Interviewer: The target is a DUF5666 domain-containing protein: MSDAPIITGPKSVGVLNKEDDGMVTLKVPGTDYQFKLVPKGETTSSNGEMISGIISAQAERVDVITAGGKFVEPVYGRPRRVQGMITGGDVAANVIIVNAGGAVVHAKLMDLQKAGDFMIGQNVSFDVKPGSTFELSK

The starting binder is a nanobody, numbered sequentially rather than by an antibody scheme: QVQLQESGGGLVQPGGSLRLSCIASGRNFIIKFTGWFRQVPGKERTFVSGIDFKTDKKYYVNSVKGRFTISRDRAKNTVYLQMNSLKPEDTAVYYCAARVSSAPGWYWGQGTQVTVSS

Co-folded model of the target and the binder:
Amino acid sequence: MSDAPIITGPKSVGVLNKEDDGMVTLKVPGTDYQFKLVPKGETTSSNGEMISGIISAQAERVDVITAGGKFVEPVYGRPRRVQGMITGGDVAANVIIVNAGGAVVHAKLMDLQKAGDFMIGQNVSFDVKPGSTFELSK
Amino acid sequence: QVQLQESGGGLVQPGGSLRLSCIASGRNFIIKFTGWFRQVPGKERTFVSGIDFKTDKKYYVNSVKGRFTISRDRAKNTVYLQMNSLKPEDTAVYYCAARVSSAPGWYWGQGTQVTVSS
């Protein structure tokens, strides 16, 4: 990616529900995905609503791959692994934005990797740490 | 595999109406969900309305509830967005998007311009 931040593509959309344990579930219509995520910011007023927002994750080592599908694993629960195409990033925040099909994931890179060393259109695969968040779009 | 074509955009005065259409064509697909997104220059596409083809459940963002109605014609593989009581803030390029059985993610149309101005 170049020097300037590039934010592209739509945010993740889905039906948001509050869980008893303080987490939220994002159910993605047209797919089987149901993501369990840590809410960031106010989410209570959108319970049960179709909304847009940002899924953010802390990536472990991000590998560039030559081919592959777009997915998040598992289909139900907290994201553990993300695979997809880079559609943007934020070099200053050290973030890549990955279209994983059922979700768009803003992946914070570890300090050993720099978002500026990746290119839009590259396919990537990576594990994510626990604690992926969901923040409603304004 | 699937192609989406929007139509029905145009210039309209505040308070006016437009009906957008999204026609799906191609081979070997089953639509699971069709949505409408809109984009203002310099900003990202945002969800407006959608319909789940399995349940027929309809979804709207709050800013359009009561003014926009999504519907479909199963025989014509067409989804409509009826937009009433249009406001200047509805001005945008409107995109049809679909999720289908053959691939995860969104298939996008080319977009149709809606301009609401006095």
């Amino acid at each position: 990616m170049s020097d300037a931040p590039i934010i592209t593509g739509p945010k993740s959309v889905g039906v948001l529900n509050k869980e008893d344990d303080g987490m939220v579930t994002l159910k993605v219509p047209g797919t089987d995905y149901q993501f369990k995520l840590v809410p960031k910011g106010e989410t209570t007023s959108s319970n049960g609503e179709m909304i847009s927002g940002i899924i953010s994750a802390q990536a472990e080592r991000v590998d560039v791959i030559t081919a592959g599908g777009k997915f998040v694993e598992p289909v139900y629960g907290r994201p553990r692994r993300v695979q997809g195409m880079i559609t943007g990033g934020d070099v200053a925040a050290n973030v890549i934005i990955v279209n994983a099909g059922g979700a768009v994931v803003h992946a914070k890179l570890m300090d050993l990797q720099k978002a500026g060393d990746f290119m839009i259109g590259q396919n990537v695969s990576f594990d994510v740490k626990p604690g992926s968040t969901f923040e409603l779009s304004k | 595999q699937v192609q989406l074509q929007e139509s029905g955009g145009g210039l309209v005065q505040p308070g006016g109406s437009l009906r957008l259409s999204c026609i799906a064509s191609g081979r070997n697909f089953i639509i699971k969900f069709t949505g409408w997104f809109r984009q203002v220059p310099g900003k990202e596409r945002t969800f407006v309305s959608g319909i789940d083809f399995k349940t027929d459940k309809k979804y709207y963002v709050n800013s359009v509830k009561g003014r926009f109605t999504i519907s479909r014609d199963r025989a014509k593989n067409t989804v409509y967005l009826q937009m009433n009581s249009l406001k200047p803030e509805d001005t945008a390029v409107y995109y049809c998007a679909a999720r289908v059985s053959s691939a995860p993610g969104w298939y996008w149309g080319q977009g149709t311009q809606v301009t609401v101005s006095s």

All structures and binding outcomes here are computed, not measured.

The first round makes G105S and W106S in the binder's CDR3, where G105 grazes target G101 and W106 grazes target V13. How would they change engagement with the target?

Designer: They are predicted to weaken it greatly, leaving no reliable pose, so the starting design remains the incumbent. Such light contacts hardly explain the loss. Glycine's flexibility or tryptophan's bulk may help shape the loop.

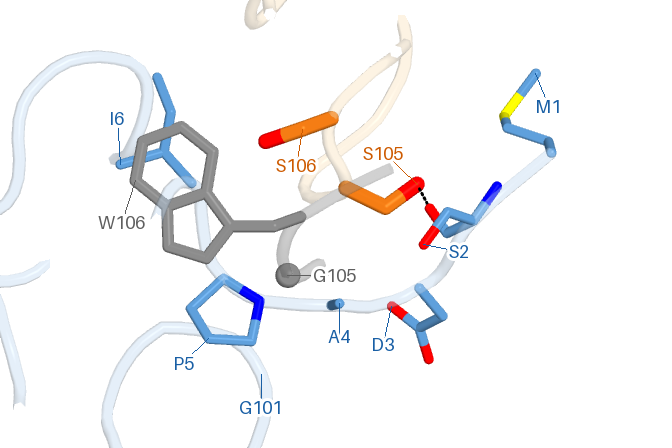
G105S and W106S with target G101 and M1 to I6, showing old side chains in gray, new ones in orange and target residues in blue. These views use one predicted model apiece and draw its polar contacts as dashes; the description keeps to bonds found in a majority of the models.

Interviewer: Next come F33S and R99Q. In CDR1, F33 rests on target P29 and M50. In CDR3, R99 lies against target G30 and T31 and hydrogen-bonds to the G101 backbone. What's the likely effect?

Designer: A large predicted loss in binding, with no dependable pose. Smaller polar side chains may give up both aromatic packing and arginine's reach, though I can't separate those effects.

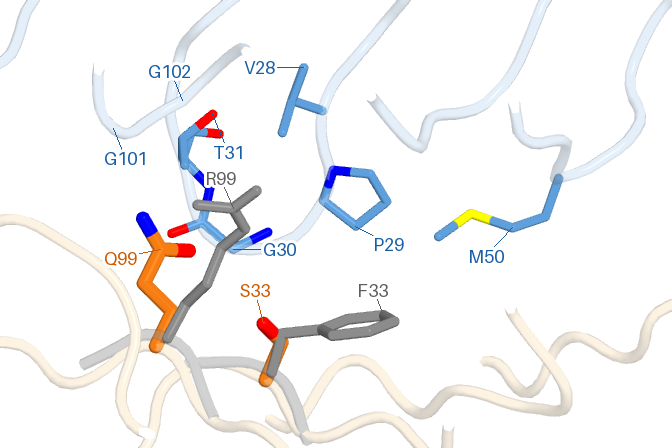
R99Q and F33S laid onto the earlier design's pose, with target V28 to T31, M50, G101 and G102.

Interviewer: Now R99I replaces that same arginine, alongside T55D in CDR2, where T55 has no lasting target contact. Is this variant predicted to bind more weakly than the incumbent, or more strongly?

Designer: It is expected to be much weaker. The binder shifts, and I99 sits against target P29. Isoleucine's side chain cannot hydrogen-bond, which is a plausible cause, but the new aspartate could contribute.

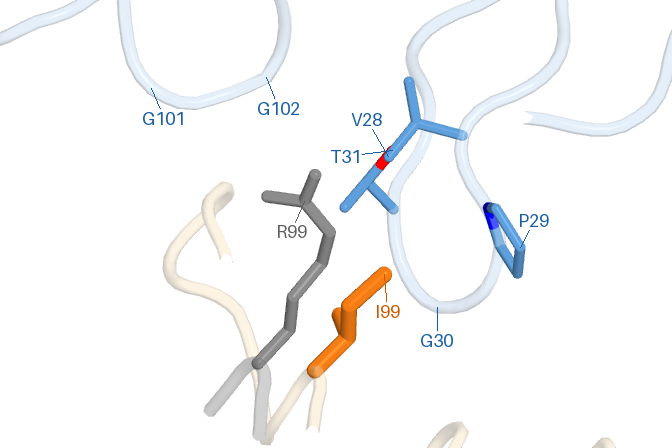
R99I with target V28 to T31, G101 and G102.

Interviewer: This round pairs R99I with Y59L. In CDR2, Y59 leans on target V15 and M50. Is that an upgrade for predicted binding?

Designer: No, it's a steep computed downgrade, and no trustworthy pose emerges. Leucine may cover that hydrophobic patch less well than a ring does, but losing R99 could be enough by itself.

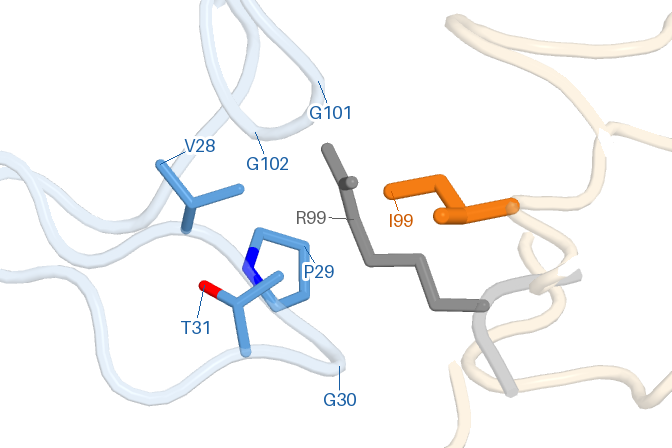
R99I beside target V28 to T31, G101 and G102.

Interviewer: In CDR3, P104 touches target K70, while G105 only brushes target G101. How do P104S and G105E look for binding?

Designer: Promising: predicted binding improves, and both mutations enter the incumbent. S104 meets target Y33 and hydrogen-bonds to the target's G102 backbone. E105 lies against target K70 and forms a salt bridge with it, while binder R99 adds a hydrogen bond to the target's P29 backbone. Charge pairing and a loop freed from proline may both help.

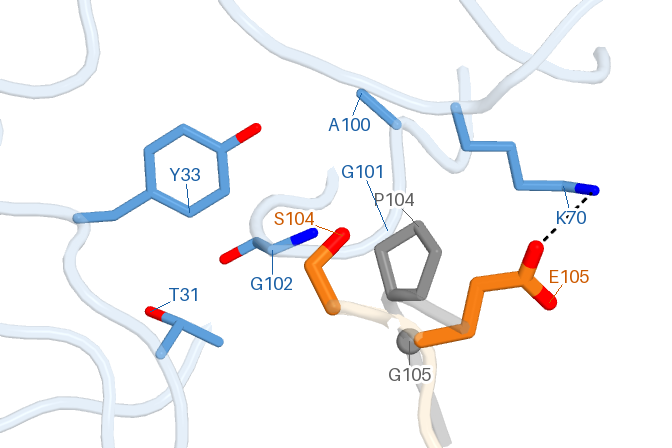
P104S and G105E with target T31, Y33, K70 and A100 to G102.

Interviewer: Next are F33Y and S104G. Binder F33 rests on target P29 and M50, and S104 contacts target Y33 and G102. How would these change engagement?

Designer: They weaken modelled engagement sharply, and the binder can't be placed with confidence. Glycine removes serine's hydroxyl and may loosen the loop, while tyrosine brings a hydroxyl to a hydrophobic contact. Either could be responsible.

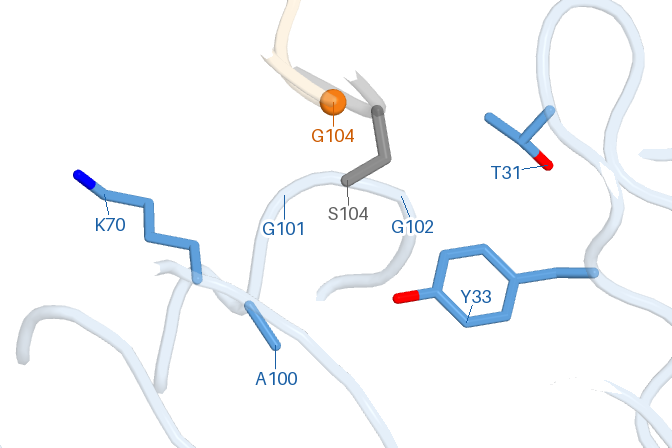
S104G with target T31, Y33, K70 and A100 to G102.

Interviewer: Binder R99 lies along target G30 and T31, hydrogen-bonding to the backbone at P29 and G101. What's the likely effect of R99K alone?

Designer: A large loss in binding is expected. K99 keeps only the contact with target G30, and the hydrogen bonds disappear. Positive charge seems insufficient here. Arginine's flat guanidinium group can donate hydrogen bonds across a span that lysine's compact amino group probably cannot cover.

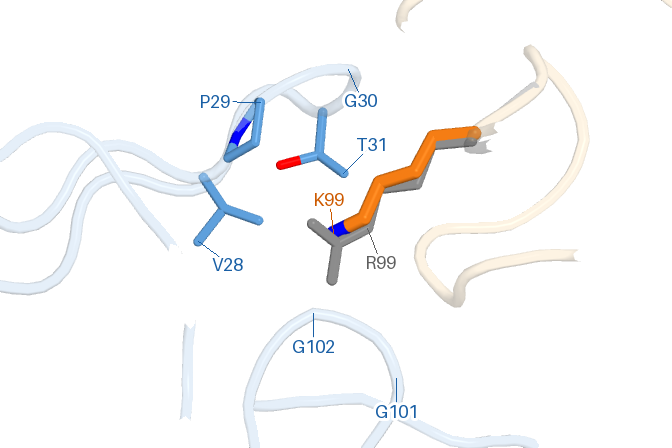
R99K with target V28 to T31, G101 and G102.

Interviewer: Now take K57L and S104W. In CDR2, K57 skims target G48, while S104 touches target Y33 and bonds to the G102 backbone. Is predicted binding weaker than the incumbent's, or stronger?

Designer: Weaker, as modelled. W104 spreads over target T31, D32 and Y33 but lacks the hydrogen bond. L57 makes no stable contact, and the binder's framework F47 leaves target V13. The larger ring may disturb the fit, although K57L could share the blame.

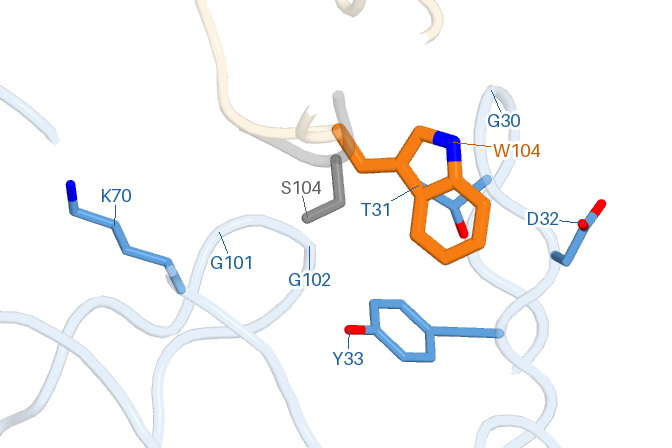
S104W with target G30 to Y33, K70, G101 and G102.

Interviewer: R99T replaces the arginine bonded to target P29 and G101, and E105K replaces the partner of target K70. Is the pair an upgrade?

Designer: No, it's a major computed downgrade. T99 keeps the bond to target P29 and the T31 contact, but loses G30 and G101. K105 touches target G101 instead of K70, which plausibly repels it. Binder W106 gains packing with target V28 and a backbone-to-backbone hydrogen bond with G101, but S104 loses its bond to target G102 and F47 loses target V13. The gains apparently don't compensate.

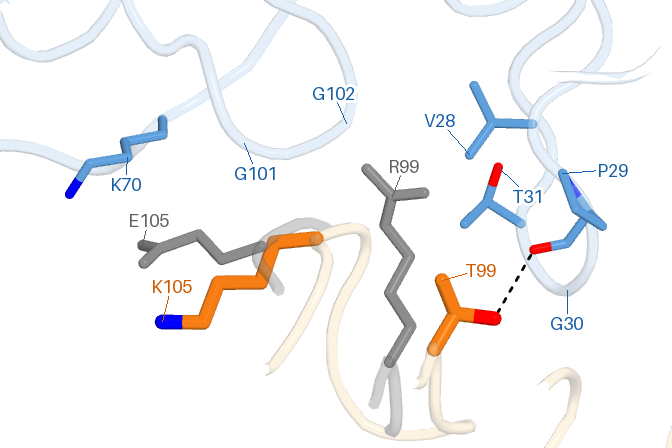
R99T and E105K with target V28 to T31, K70, G101 and G102.

Interviewer: How does R99L look by itself, given the arginine's contacts with target P29 to T31 and G101?

Designer: Poor; predicted binding deteriorates badly, with no convincing pose. Alongside the lysine result, this suggests that neither hydrophobic bulk nor charge can stand in for arginine's shape and hydrogen bonding.

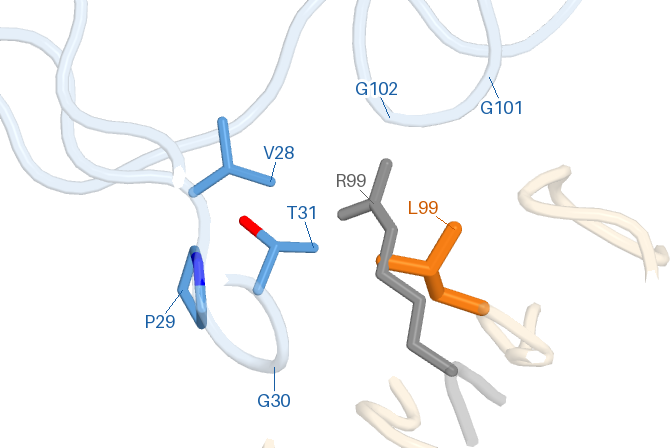
R99L with target V28 to T31, G101 and G102.

Interviewer: How would F33Y alone change engagement, where the binder's phenylalanine sits on target P29 and M50?

Designer: It is predicted to weaken engagement severely, leaving the pose uncertain. The only addition is a hydroxyl, so I infer that the site is too tight or too nonpolar for it. This mutation could also account for the earlier loss when it comes with S104G.

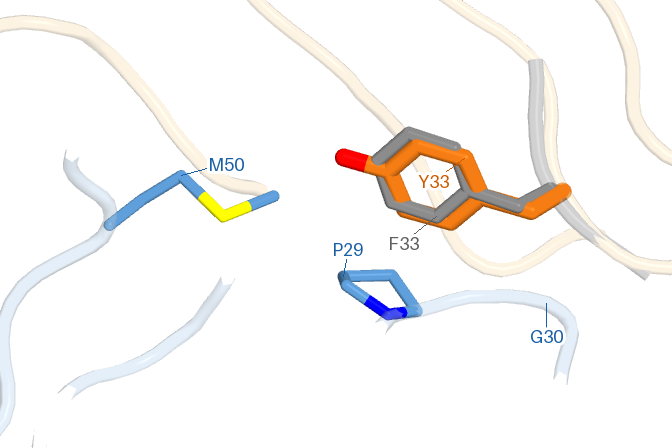
F33Y with target P29, G30 and M50.

Interviewer: This round makes K32R and D52E. In CDR1, K32 touches target G30, and in CDR2, D52 has no persistent contact. What's the likely effect?

Designer: A predicted gain in binding, and both are carried forward. Binder R32 keeps target G30, adds T31 and forms a salt bridge with target D32. E52 just brushes target P29 and G30. Binder S104 also gains target T31, while F47 loses target V13. The salt bridge is an appealing explanation, but this round doesn't isolate it.

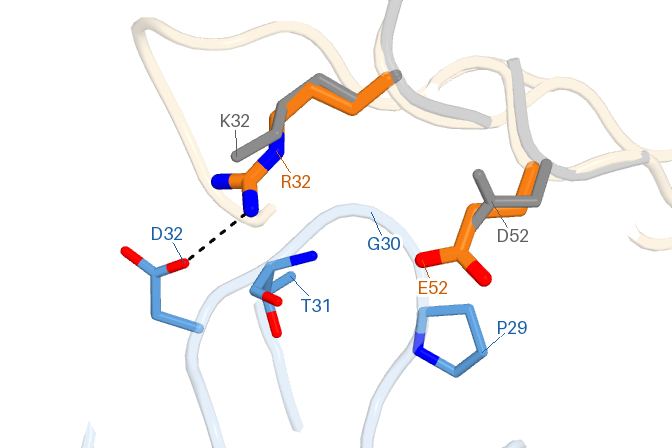
K32R and D52E with target P29, G30, T31 and D32.

Interviewer: With binder R32 contacting target G30, T31 and D32, is the R32Q variant predicted to bind more weakly than the new incumbent, or more strongly?

Designer: It is predicted to be far weaker. Q32 retains only target G30, and binder S104 comes away from target T31 and Y33. This single mutation supports a role for arginine's reach and charge, which may also steady the neighbouring CDR3 contacts.

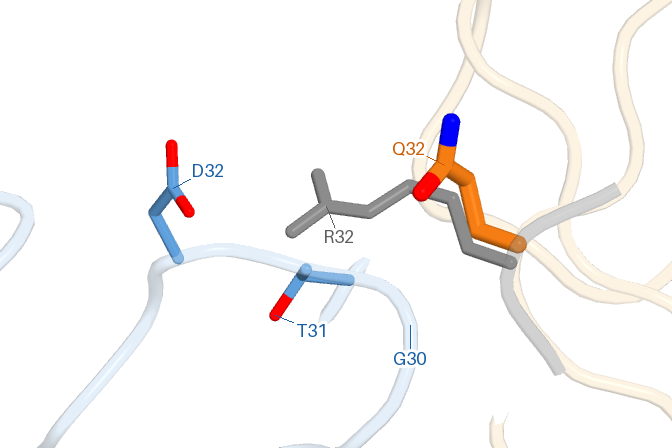
R32Q with target G30, T31 and D32.

Interviewer: Binder K57 and W106 make only glancing contact with target G48 and V13, respectively. Is K57Q with W106Y an upgrade?

Designer: No, it's a predicted downgrade. Neither new residue holds a target contact. Binder R32 gains a hydrogen bond to the target's G30 backbone, E44 meets target P10, and F47 regains target V13. However, framework F37 and W108 both lose target P10. W106 may support that aromatic packing, though K57Q could matter too.

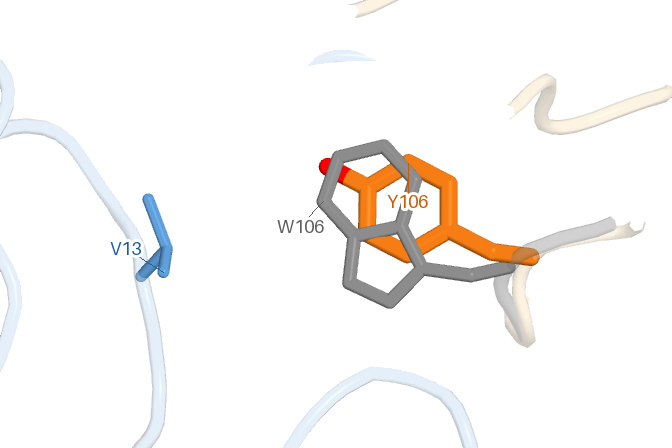
W106Y with target V13.

Interviewer: Next are R99L and S104G. R99 bonds to the target backbone at P29 and G101, and S104 bonds at G102 while touching target T31 and Y33. How does the pair look?

Designer: Poor; computed binding falls a long way, and the pose moves. L99 only skims target P29, T31, G101 and G102, while G104 makes a backbone-to-backbone hydrogen bond with target G101. Binder E52 settles on target P29, F37 trades target P10 for V13, and R32 loses target T31 and its salt bridge. Given the result for R99L alone, the missing arginine may suffice to explain this.

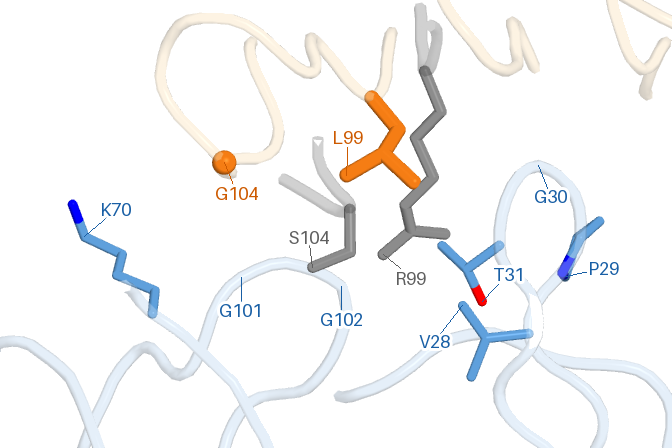
R99L and S104G with target V28 to T31, K70, G101 and G102.

Interviewer: In CDR1, T34 has no consistent contact with the target. How would T34M change engagement?

Designer: It strengthens predicted engagement and joins the incumbent. M34 has no consistent target contact either, so contacts don't explain the gain. It might help position the neighbouring binder residues R32 and F33, but that is conjecture.

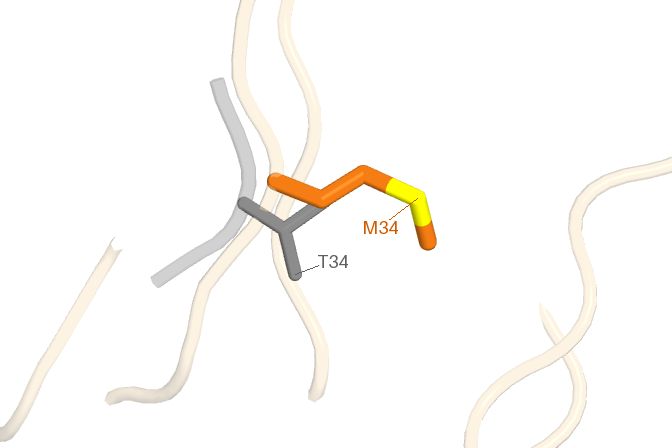
T34M, with no target residue near enough to be drawn.

Interviewer: Which design is best overall?

Designer: The one carrying K32R, T34M, D52E, P104S and G105E. It is predicted to bind far better than the start, with a confidently modelled interface.

Its sequence is: QVQLQESGGGLVQPGGSLRLSCIASGRNFIIRFMGWFRQVPGKERTFVSGIEFKTDKKYYVNSVKGRFTISRDRAKNTVYLQMNSLKPEDTAVYYCAARVSSASEWYWGQGTQVTVSS

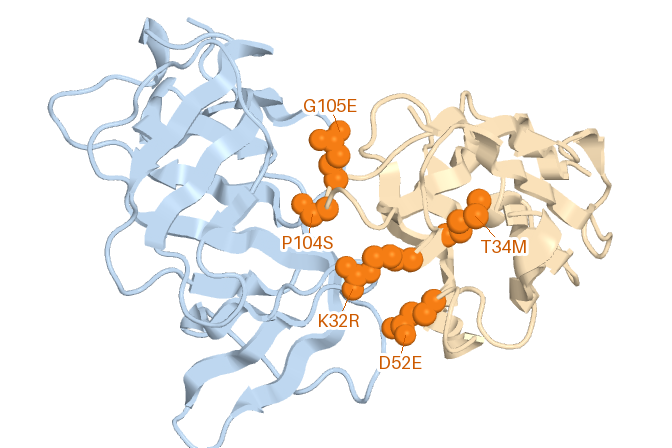
The whole final complex, with the target in pale blue, the binder in pale orange and side chains that differ from the start as orange spheres.

Interviewer: What does this target want from a binder?

Designer: The predictions favor arginine at binder position 99, bonding to the target backbone at P29 and G101, and at 32, pairing with target D32. They favor phenylalanine at 33, against target P29, G30 and M50. Single mutations support each of these, as well as methionine at 34, outside the contact surface. Serine at 104 and glutamate at 105 are favored as a pair, offering a small hydrogen-bonding group to target G102 and a negative charge to target K70.

Around that core, the modelled binder sets aromatic rings on hydrophobic patches: F37 and W108 on target P10, F47 on target M50, and Y59 on target V15, P29 and M50. Binder E44 and K65 form salt bridges with target K11 and E49, respectively. None of these is varied alone, so their importance is less certain.

The predictions argue against replacing R99, even with lysine, swapping R32 for glutamine, or adding a hydroxyl to F33. More tentatively, since the evidence comes from paired mutations, they discourage a bulky ring at 104, a positive charge at 105, and replacing K57 or W106 just because their contacts look slight.